The target is a dUTPase-like domain-containing protein.

Target sequence: MILGIDKVLELIKTKNLVEGLDQEHLNFEGCGIDIRIGELYEMVEDEGFLHIETRKTPNFKLIAEYDKEKPIKIKLKPGKVYSATTIEKINTPEDLFGWFIPRSTLYKCGIVVQGIRTDPGYKGKFSFIMINTSNKDFEIQMGARIANMVFHKVEGKANLYKGQWQGGRAFIPKEEKQVKQENFIQEK

Starting binder sequence: DEVERFFREKERFFRDNGFHEGADDLRAIYEHAMGNGGLSRRQILTILQIVAAQLLIEMLIMQ

Predicted starting complex, target first:
Amino acid sequence: MILGIDKVLELIKTKNLVEGLDQEHLNFEGCGIDIRIGELYEMVEDEGFLHIETRKTPNFKLIAEYDKEKPIKIKLKPGKVYSATTIEKINTPEDLFGWFIPRSTLYKCGIVVQGIRTDPGYKGKFSFIMINTSNKDFEIQMGARIANMVFHKVEGKANLYKGQWQGGRAFIPKEEKQVKQENFIQEK
Amino acid sequence: DEVERFFREKERFFRDNGFHEGADDLRAIYEHAMGNGGLSRRQILTILQIVAAQLLIEMLIMQ
Repeated sequence: MILGIDKVLELIKTKNLVEGLDQEHLNFEGCGIDIRIGELYEMVEDEGFLHIETRKTPNFKLIAEYDKEKPIKIKLKPGKVYSATTIEKINTPEDLFGWFIPRSTLYKCGIVVQGIRTDPGYKGKFSFIMINTSNKDFEIQMGARIANMVFHKVEGKANLYKGQWQGGRAFIPKEEKQVKQENFIQEK
Repeated sequence: DEVERFFREKERFFRDNGFHEGADDLRAIYEHAMGNGGLSRRQILTILQIVAAQLLIEMLIMQ
């Protein structure tokens, strides 16, 4: 069951569900809360891999960061892959699941944004991929609202998130070992 | 032509289900990607499959 905005607001106050909101730029739409772009990274010439035990993404270079006093505008170039992070941090309770839904404006401008979920127990900013699929530059201002986050109540128990993306990592520049999640149904 | 067939099928699917904004979003991506000479037909199909899957999830979540 999707949480209404009144319940989301209550959880912001009581559980710190969403951090980093700015009252001046606060927007609630439907059942969710709008989330803003905080950092933008450009993929550099590098390779990634995914192995059974280890992984690495391509390296990325920070090209823009939100500054409340002077929000920078930057162009996403045709065909390029970007990694971005949110301004806001999500503190996902044990009984909630969340979904990061890109705003329609991005699709209408030819920008594809990765849909993301937040699992129970995840705490951090989100990182996500943006791709300009058009043949024209797209200008984005750091701090712009790029997605709406909605929350669902989990029926039953969930394995709490203990993955390596905790805290909001934008990329993995060096090879690292993957951590296997423990299944709570293997009690005792 | 596989690209156009996929797009038309998914656009119709979203419209038949009353998700007109999603159908419009998919059409926008289709037109932008098809107008980008730097993308192969296979790449465009992949983009549309990803976007259609995300729009389907959005439609189902908001029911």

Every structure and every effect on binding described here comes from a computational prediction, and none has been measured.

The first variant is D24->A + D25->N, both in the binder's second helix. D24 only grazes target K108, whereas D25 forms a salt bridge with it, hydrogen-bonds to target S104 and rests against target Y107. The predicted call is better, and this variant becomes the reference, the best design so far. A24 has no lasting contact, while N25 keeps the S104 and Y107 contacts and trades the salt bridge for a hydrogen bond to K108. A neutral amide may suffice here, since an exposed salt bridge often repays little of the cost of shedding water, but the two substitutions cannot be credited separately.

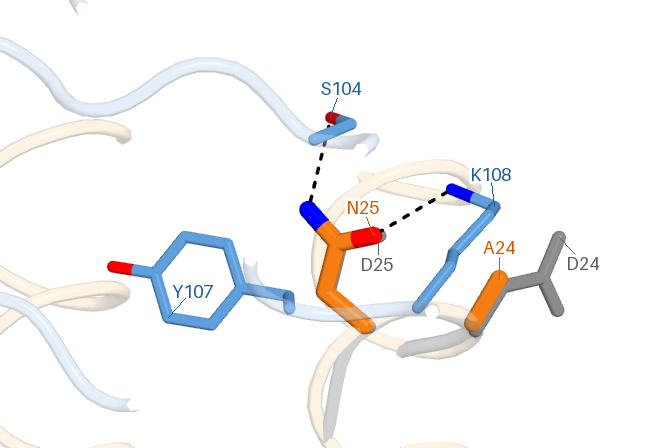
D25->N and D24->A beside target S104, Y107 and K108, with old side chains in gray, new ones in orange and target residues in blue. These views use one predicted model apiece and draw its polar contacts as dashes; the text goes by what most predictions agree on, which may be fewer bonds.

N25->D + N36->G + I61->L restores the aspartate and alters two other sites. N36, in the loop after the second helix, hydrogen-bonds to the backbone of target T133 and S134, and I61, in the third helix, lies against target W99 and I101. Taken as a whole, the variant appears to disfavor predicted binding strongly. The salt bridge returns, but G36 makes only glancing contact, L61 keeps just W99, and binder M62 leaves target I2. Glycine has no side chain to replace the amide's hydrogen bonds, which is a plausible part of the loss.

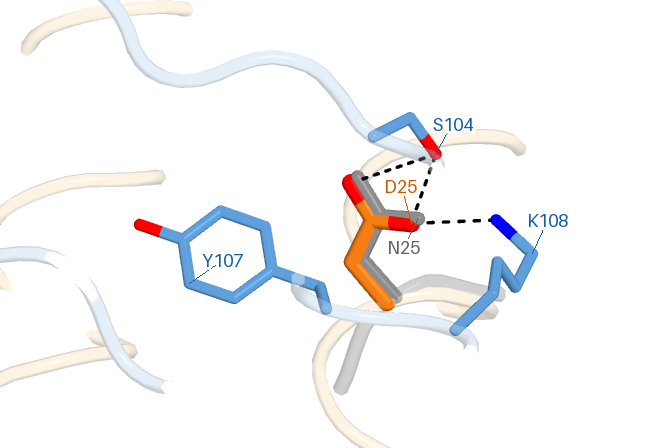
N25->D beside target S104, Y107 and K108.

In E21->M + I47->G + I61->L, the second-helix residue E21 gives up a hydrogen bond to target S104, and the third helix changes where I47 meets target T133 and I61 meets target W99 and I101. Once this variant is considered, binding is expected to fall far below the reference. The binder cannot be placed reliably, so its new contacts are unknown. Glycine at 47 may both leave a gap and loosen the helix.

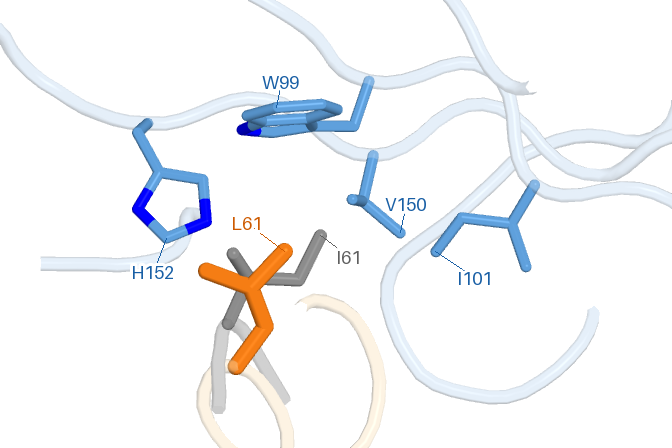
I61->L, with the variant laid onto the earlier design's pose, near target W99, I101, V150 and H152.

A33->G + I47->T + E58->Q involves two neighbors of target T133: A33 brushes it from the second helix and I47 sits against it. E58, in the third helix, leans on target I101. If these substitutions go ahead, the reference is predicted to remain much the better binder. No dependable arrangement of the complex emerges. Trimming both residues near T133 could remove nonpolar surface that seats the binder, though Q58 cannot be excluded as a cause.

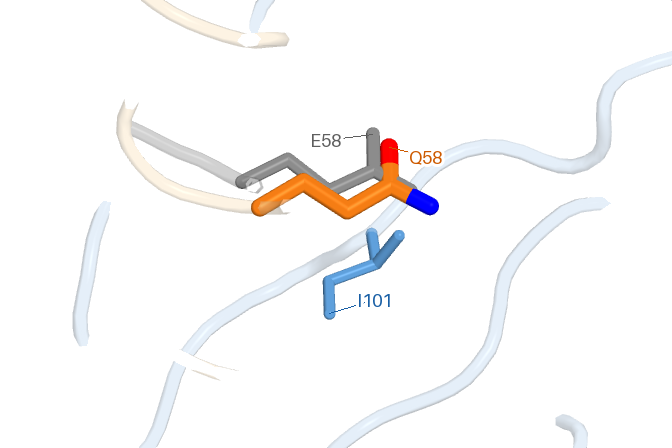
E58->Q next to target I101.

N25->D + A28->N + Q54->E affects both contacting helices. N25 hydrogen-bonds to target S104 and K108, A28 lies against K108, and Q54, in the third helix, hydrogen-bonds to the backbone of target V113. Incorporating the set is predicted to reduce affinity sharply, and the binder's position becomes uncertain. Glutamine can donate a hydrogen bond to a backbone carbonyl and ionized glutamate cannot, so E54 may bring an unpartnered charge to the target's strand.

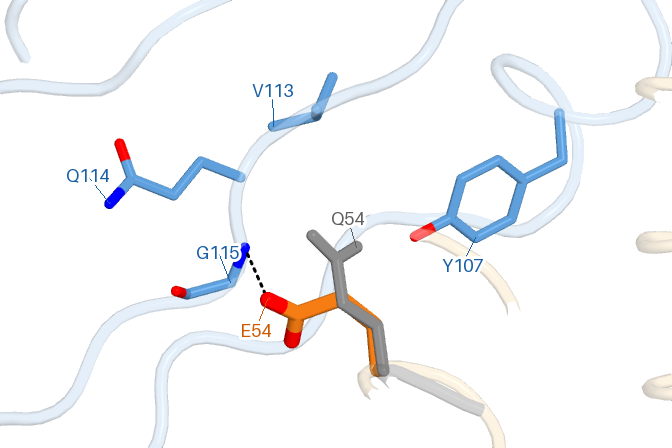
Q54->E among target Y107, V113, Q114 and G115.

A28->N + I47->A + I61->L replaces three nonpolar contacts, those of A28 with target K108, I47 with target T133, and I61 with target W99 and I101. In the prediction, the change seems to hurt badly, leaving no trustworthy complex to inspect. Asparagine may crowd a space suited to alanine, and A47 offers less surface than isoleucine. Leucine at 61 has now appeared in three poor variants, but never alone.

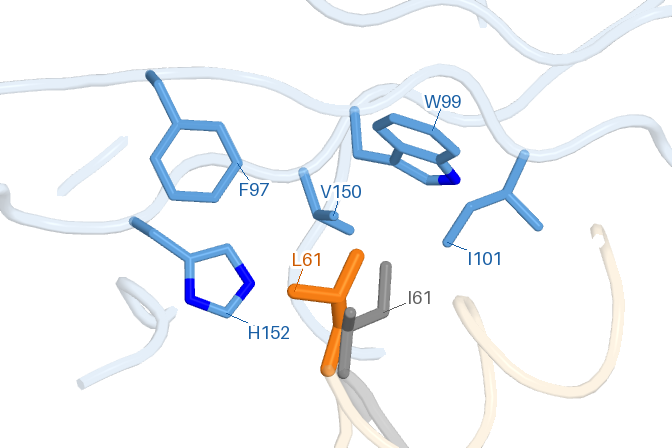
I61->L near target F97, W99, I101, V150 and H152.

Next comes E21->H + L39->K + E58->V. E21 hydrogen-bonds to target S104, the loop residue L39 lightly touches target T133, and E58 rests on target I101. The computed call is far worse. With no reliable placement, contacts cannot explain the result. One possibility is that L39 helps hold the binder's loop against its helices, a job poorly suited to a charged lysine.

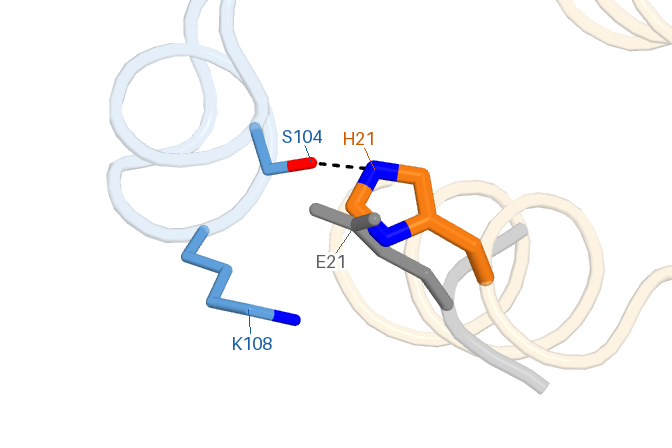
E21->H beside target S104 and K108.

H32->Y + E58->T changes one residue on each contacting helix. H32 hydrogen-bonds to the backbone of target K108 and lies against target C109, G110 and S134, while E58 contacts target I101. Taken together, the substitutions appear to disfavor binding in the model, so the reference stands. Y32 preserves the histidine's contacts and adds packing on K108, and T58 still meets I101. Binder I61 does slip off I101, but these modest shifts do not clearly account for the decline.

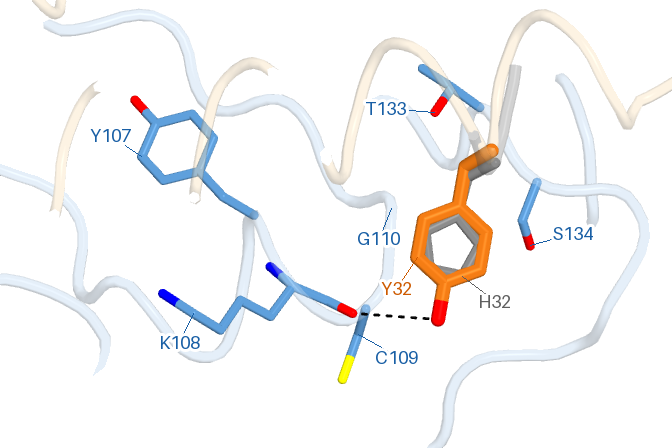
H32->Y among target Y107, K108, C109, G110, T133 and S134.

A28->S + Q54->K + I57->A alters the contact of A28 with target K108, the hydrogen bond from Q54 to the target V113 backbone, and the packing of third-helix I57 on target W99. With this variant, binding is expected to decrease greatly relative to the reference. The complex is too uncertain to yield contacts. Lysine may match the strand's hydrogen-bonding groups less well than an amide, and alanine would cover little of the tryptophan ring.

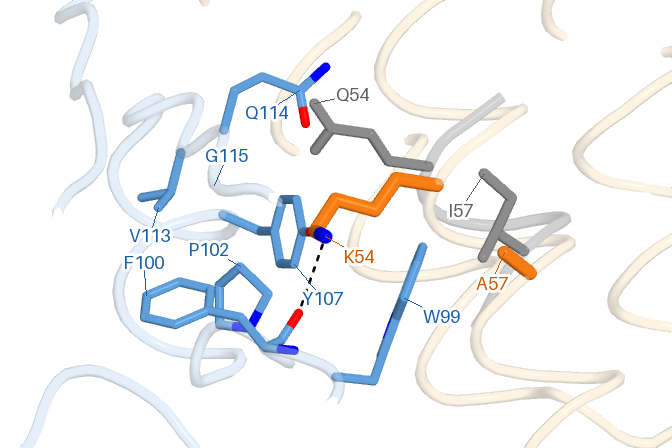
Q54->K and I57->A near target W99, Y107, V113, Q114 and G115.

E58->L + M62->L lies toward the end of the third helix, where E58 touches target I101 and M62 reaches target I2, I101 and V150. If the pair goes ahead, the reference is expected to be the better binder by a wide margin. L58 retains I101, but L62 loses V150 and only skims the other two, and binder I61 also loses I101. Methionine's long, flexible chain probably reaches into this nonpolar patch in a way that branched leucine cannot.

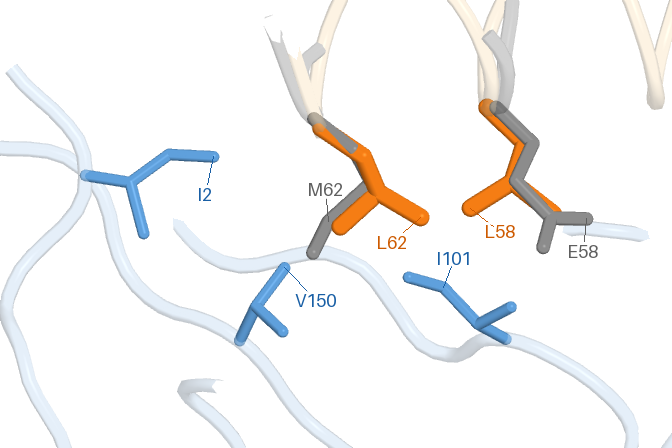
M62->L and E58->L with target I2, I101 and V150.

In G37->P + E58->T + L60->E, only E58 has a steady partner, target I101. Neither G37 in the loop nor L60 in the third helix holds a contact. Incorporating the three is predicted to boost affinity, and the variant becomes the reference. T58 keeps I101 and hydrogen-bonds to target W99, P37 brushes target N135, and E60 stays clear of the target. Elsewhere, binder A28 gains target Y107 and binder I61 gains target F97, while binder E21 and N25 lose their hydrogen bonds to target S104.

Threonine's methyl and hydroxyl groups seem suited to an isoleucine beside a tryptophan, and proline may stiffen the loop. Yet T58 also occurs in the weaker H32->Y + E58->T variant, without that hydrogen bond, so its value may depend on its companions.

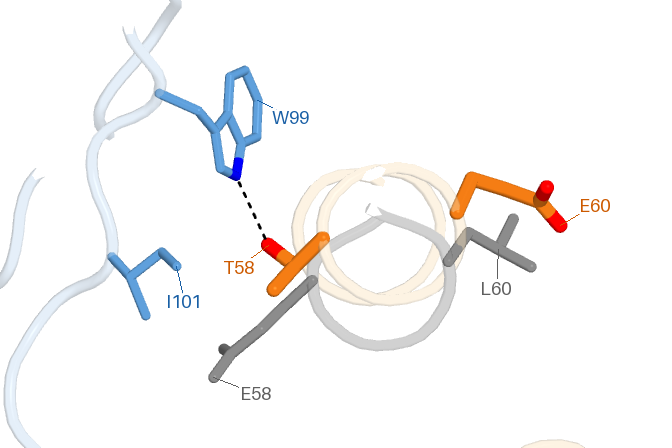
E58->T and L60->E near target W99 and I101.

N25->R + A33->Q + N36->I follows. N25 now simply rests on target Y107, A33 grazes target T133, and N36 hydrogen-bonds to the backbone of target T133 and S134. The change seems to hurt predicted binding severely, and no credible binding arrangement is found. Isoleucine cannot make the asparagine's hydrogen bonds, and the larger residues at 25 and 33 may be hard to accommodate.

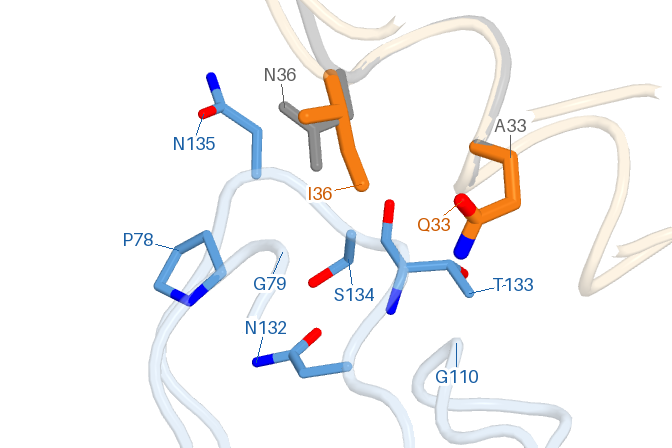
N36->I and A33->Q, with the variant laid onto the earlier design's pose, near target G110, T133, S134 and N135.

H20->D + H32->Y + Q43->K revisits H32, with its hydrogen bond to the target K108 backbone and its packing on target C109, G110 and S134. H20 in the second helix and Q43 in the third have no persistent contacts. The predicted call is better, and all three substitutions pass into the reference. Y32 again keeps the hydrogen bond and extends its packing to K108, while D20 and K43 remain away from the interface. The same tyrosine contacts appear in an earlier, weaker variant, so they alone do not explain the gain. The altered background or the new charges, both near helix starts, may contribute.

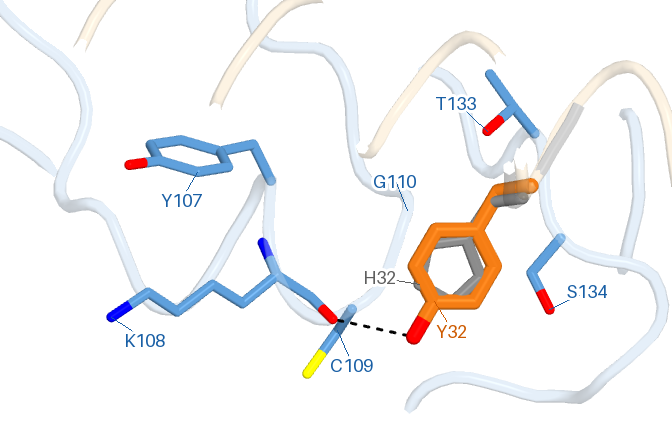
H32->Y beside target Y107, K108, C109, G110, T133 and S134.

E21->R + Y32->L + T58->L replaces three hydrogen-bonding residues. E21 now bonds to target Y107, Y32 to the target K108 backbone, and T58 to target W99. Taken as a set, the substitutions appear to disfavor modelled binding heavily, and the binder has no well-defined position. Neither leucine side chain can form a hydrogen bond, and arginine puts positive charge near target K108. Any of these could contribute.

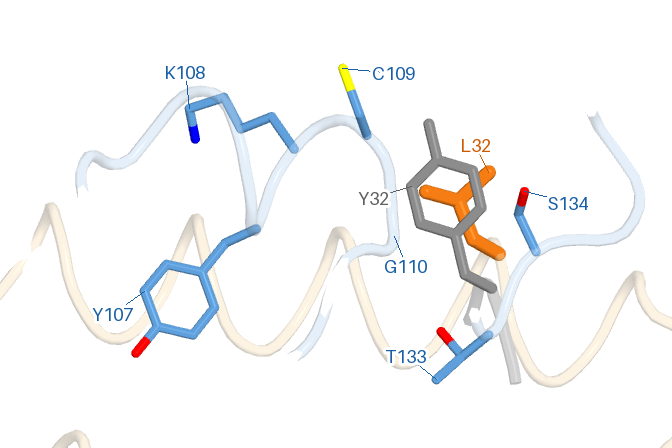
Y32->L among target Y107, K108, C109, G110, T133 and S134.

In N25->D + I47->W + Q54->Y, the outgoing N25 lies on target Y107 and I47 on target T133, while Q54 hydrogen-bonds to the backbone of target V113 and G115. Once this variant is considered, binding is expected to drop well below the reference. No placement is convincing. Two large rings may overfill the space between the third helix and the target, and tyrosine is unlikely to reproduce the amide's backbone bonds.

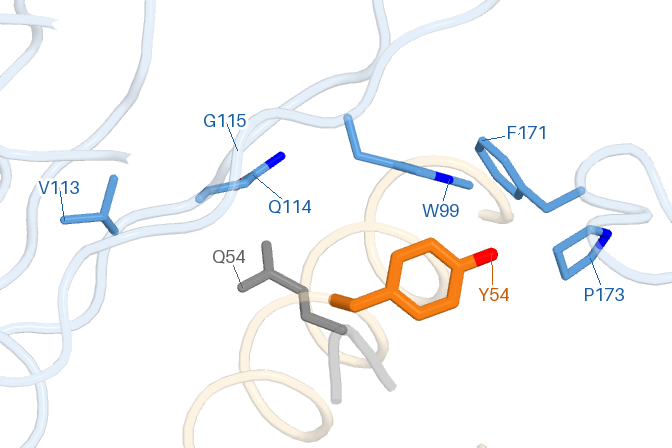
Q54->Y near target W99, V113, Q114, G115, F171 and P173.

N25->M + I29->V + N36->S involves the contact of N25 with target Y107, the packing of second-helix I29 on target Y107, G110 and V112, and the bonds from N36 to the target T133 and S134 backbone. If it goes ahead, the reference is predicted to stay far ahead as a binder. The bound arrangement is unresolved. Valine and serine each keep the character of the old residue but are shorter, which suggests that reach may matter as much as polarity.

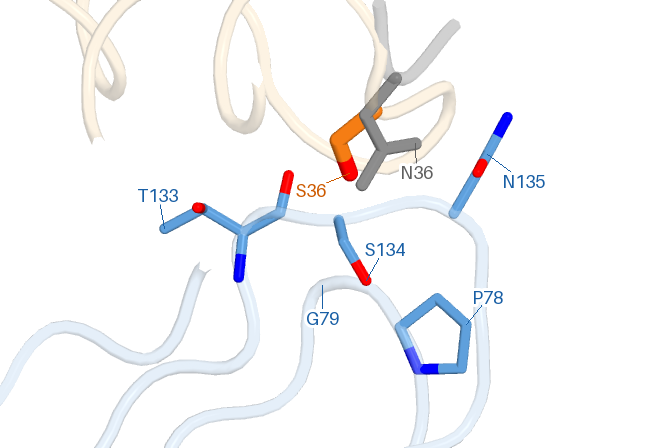
N36->S near target P78, G79, T133, S134 and N135.

A33->V + N36->K concentrates on one target loop, where A33 grazes T133 and N36 bonds to the backbone of T133 and S134. Incorporating the pair is expected to reduce affinity steeply, and the binder again lacks a reliable position. Lysine can donate hydrogen bonds, but its length and charge may not fit a site suited to a compact amide. Valine also adds bulk and is less favorable in a helix than alanine.

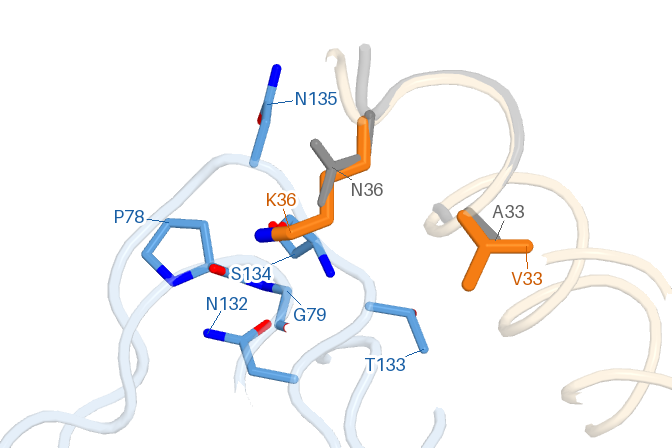
N36->K and A33->V, with the variant laid onto the earlier design's pose, near target N132, T133, S134 and N135.

In A24->L + Y32->Q + I47->S, A24 starts out just touching target Y107, Y32 covers target K108, C109, G110 and S134, and I47 rests on target T133. By prediction, the change seems to hurt greatly. Q32 hydrogen-bonds to the backbone of K108 and G110 but packs only on S134, S47 makes faint contact, and L24 has no steady partner. Binder E21 and A28 leave Y107, while binder I50, V51 and Q54 gain packing on target V112, Y107 and P102, respectively. The extra hydrogen bond and shifted contacts apparently do not make up for the lost ring and nonpolar surface.

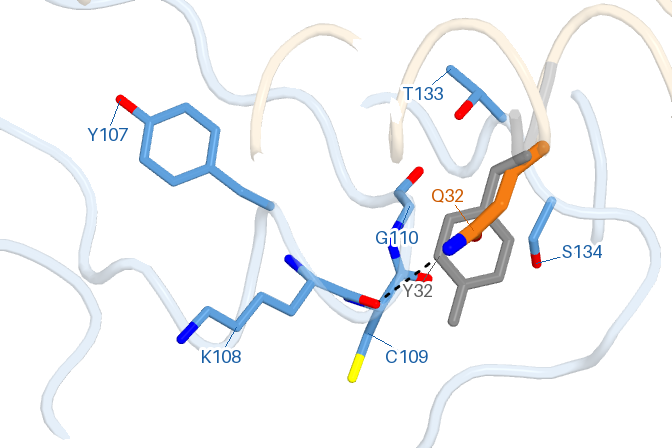
Y32->Q beside target Y107, K108, C109, G110, T133 and S134.

The best design overall carries H20->D + D24->A + D25->N + H32->Y + G37->P + Q43->K + E58->T + L60->E. It is predicted to bind far better than the starting design, with a confidently modelled interface.

Final binder sequence: DEVERFFREKERFFRDNGFDEGAANLRAIYEYAMGNPGLSRRKILTILQIVAAQLLITMEIMQ

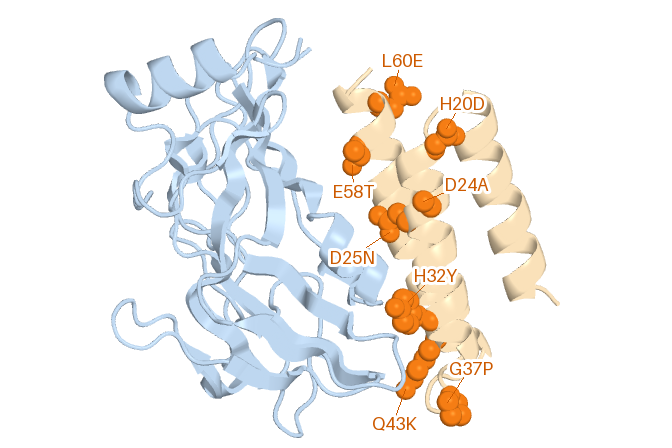
The whole final complex, with the target in pale blue, the binder in pale orange and the side chains that differ from the start as orange spheres.

The predictions favor a binder that lays two helices across this target and secures the loop between them with backbone-directed hydrogen bonds. On the second helix, E21, a neutral N25, a small A28 and a full-length I29 gather around target Y107. Position 32 appears to want a ring that can hydrogen-bond, tyrosine in the best design, to cover target K108 to G110 and S134. The amides of binder N36 and Q54 address the target backbone at T133 and S134 and at V113 and G115, and every variant replacing either is predicted to be far weaker.

Along the third helix, the predictions favor medium-sized nonpolar side chains: I47 on target T133, V51 on target V112, I57 and I61 on target W99, and a flexible M62 reaching target I2, I101 and V150. Threonine at 58 can serve both W99 and I101, while added charges at 20, 43 and 60 are tolerated away from the interface. The changes to avoid are losing the two amides, shrinking or greatly enlarging I47, enlarging A28, restoring aspartate at 25, and putting leucine at 58, 61 or 62. Because every variant combines substitutions, these preferences are inferred from recurring patterns, and none is established for a single position alone.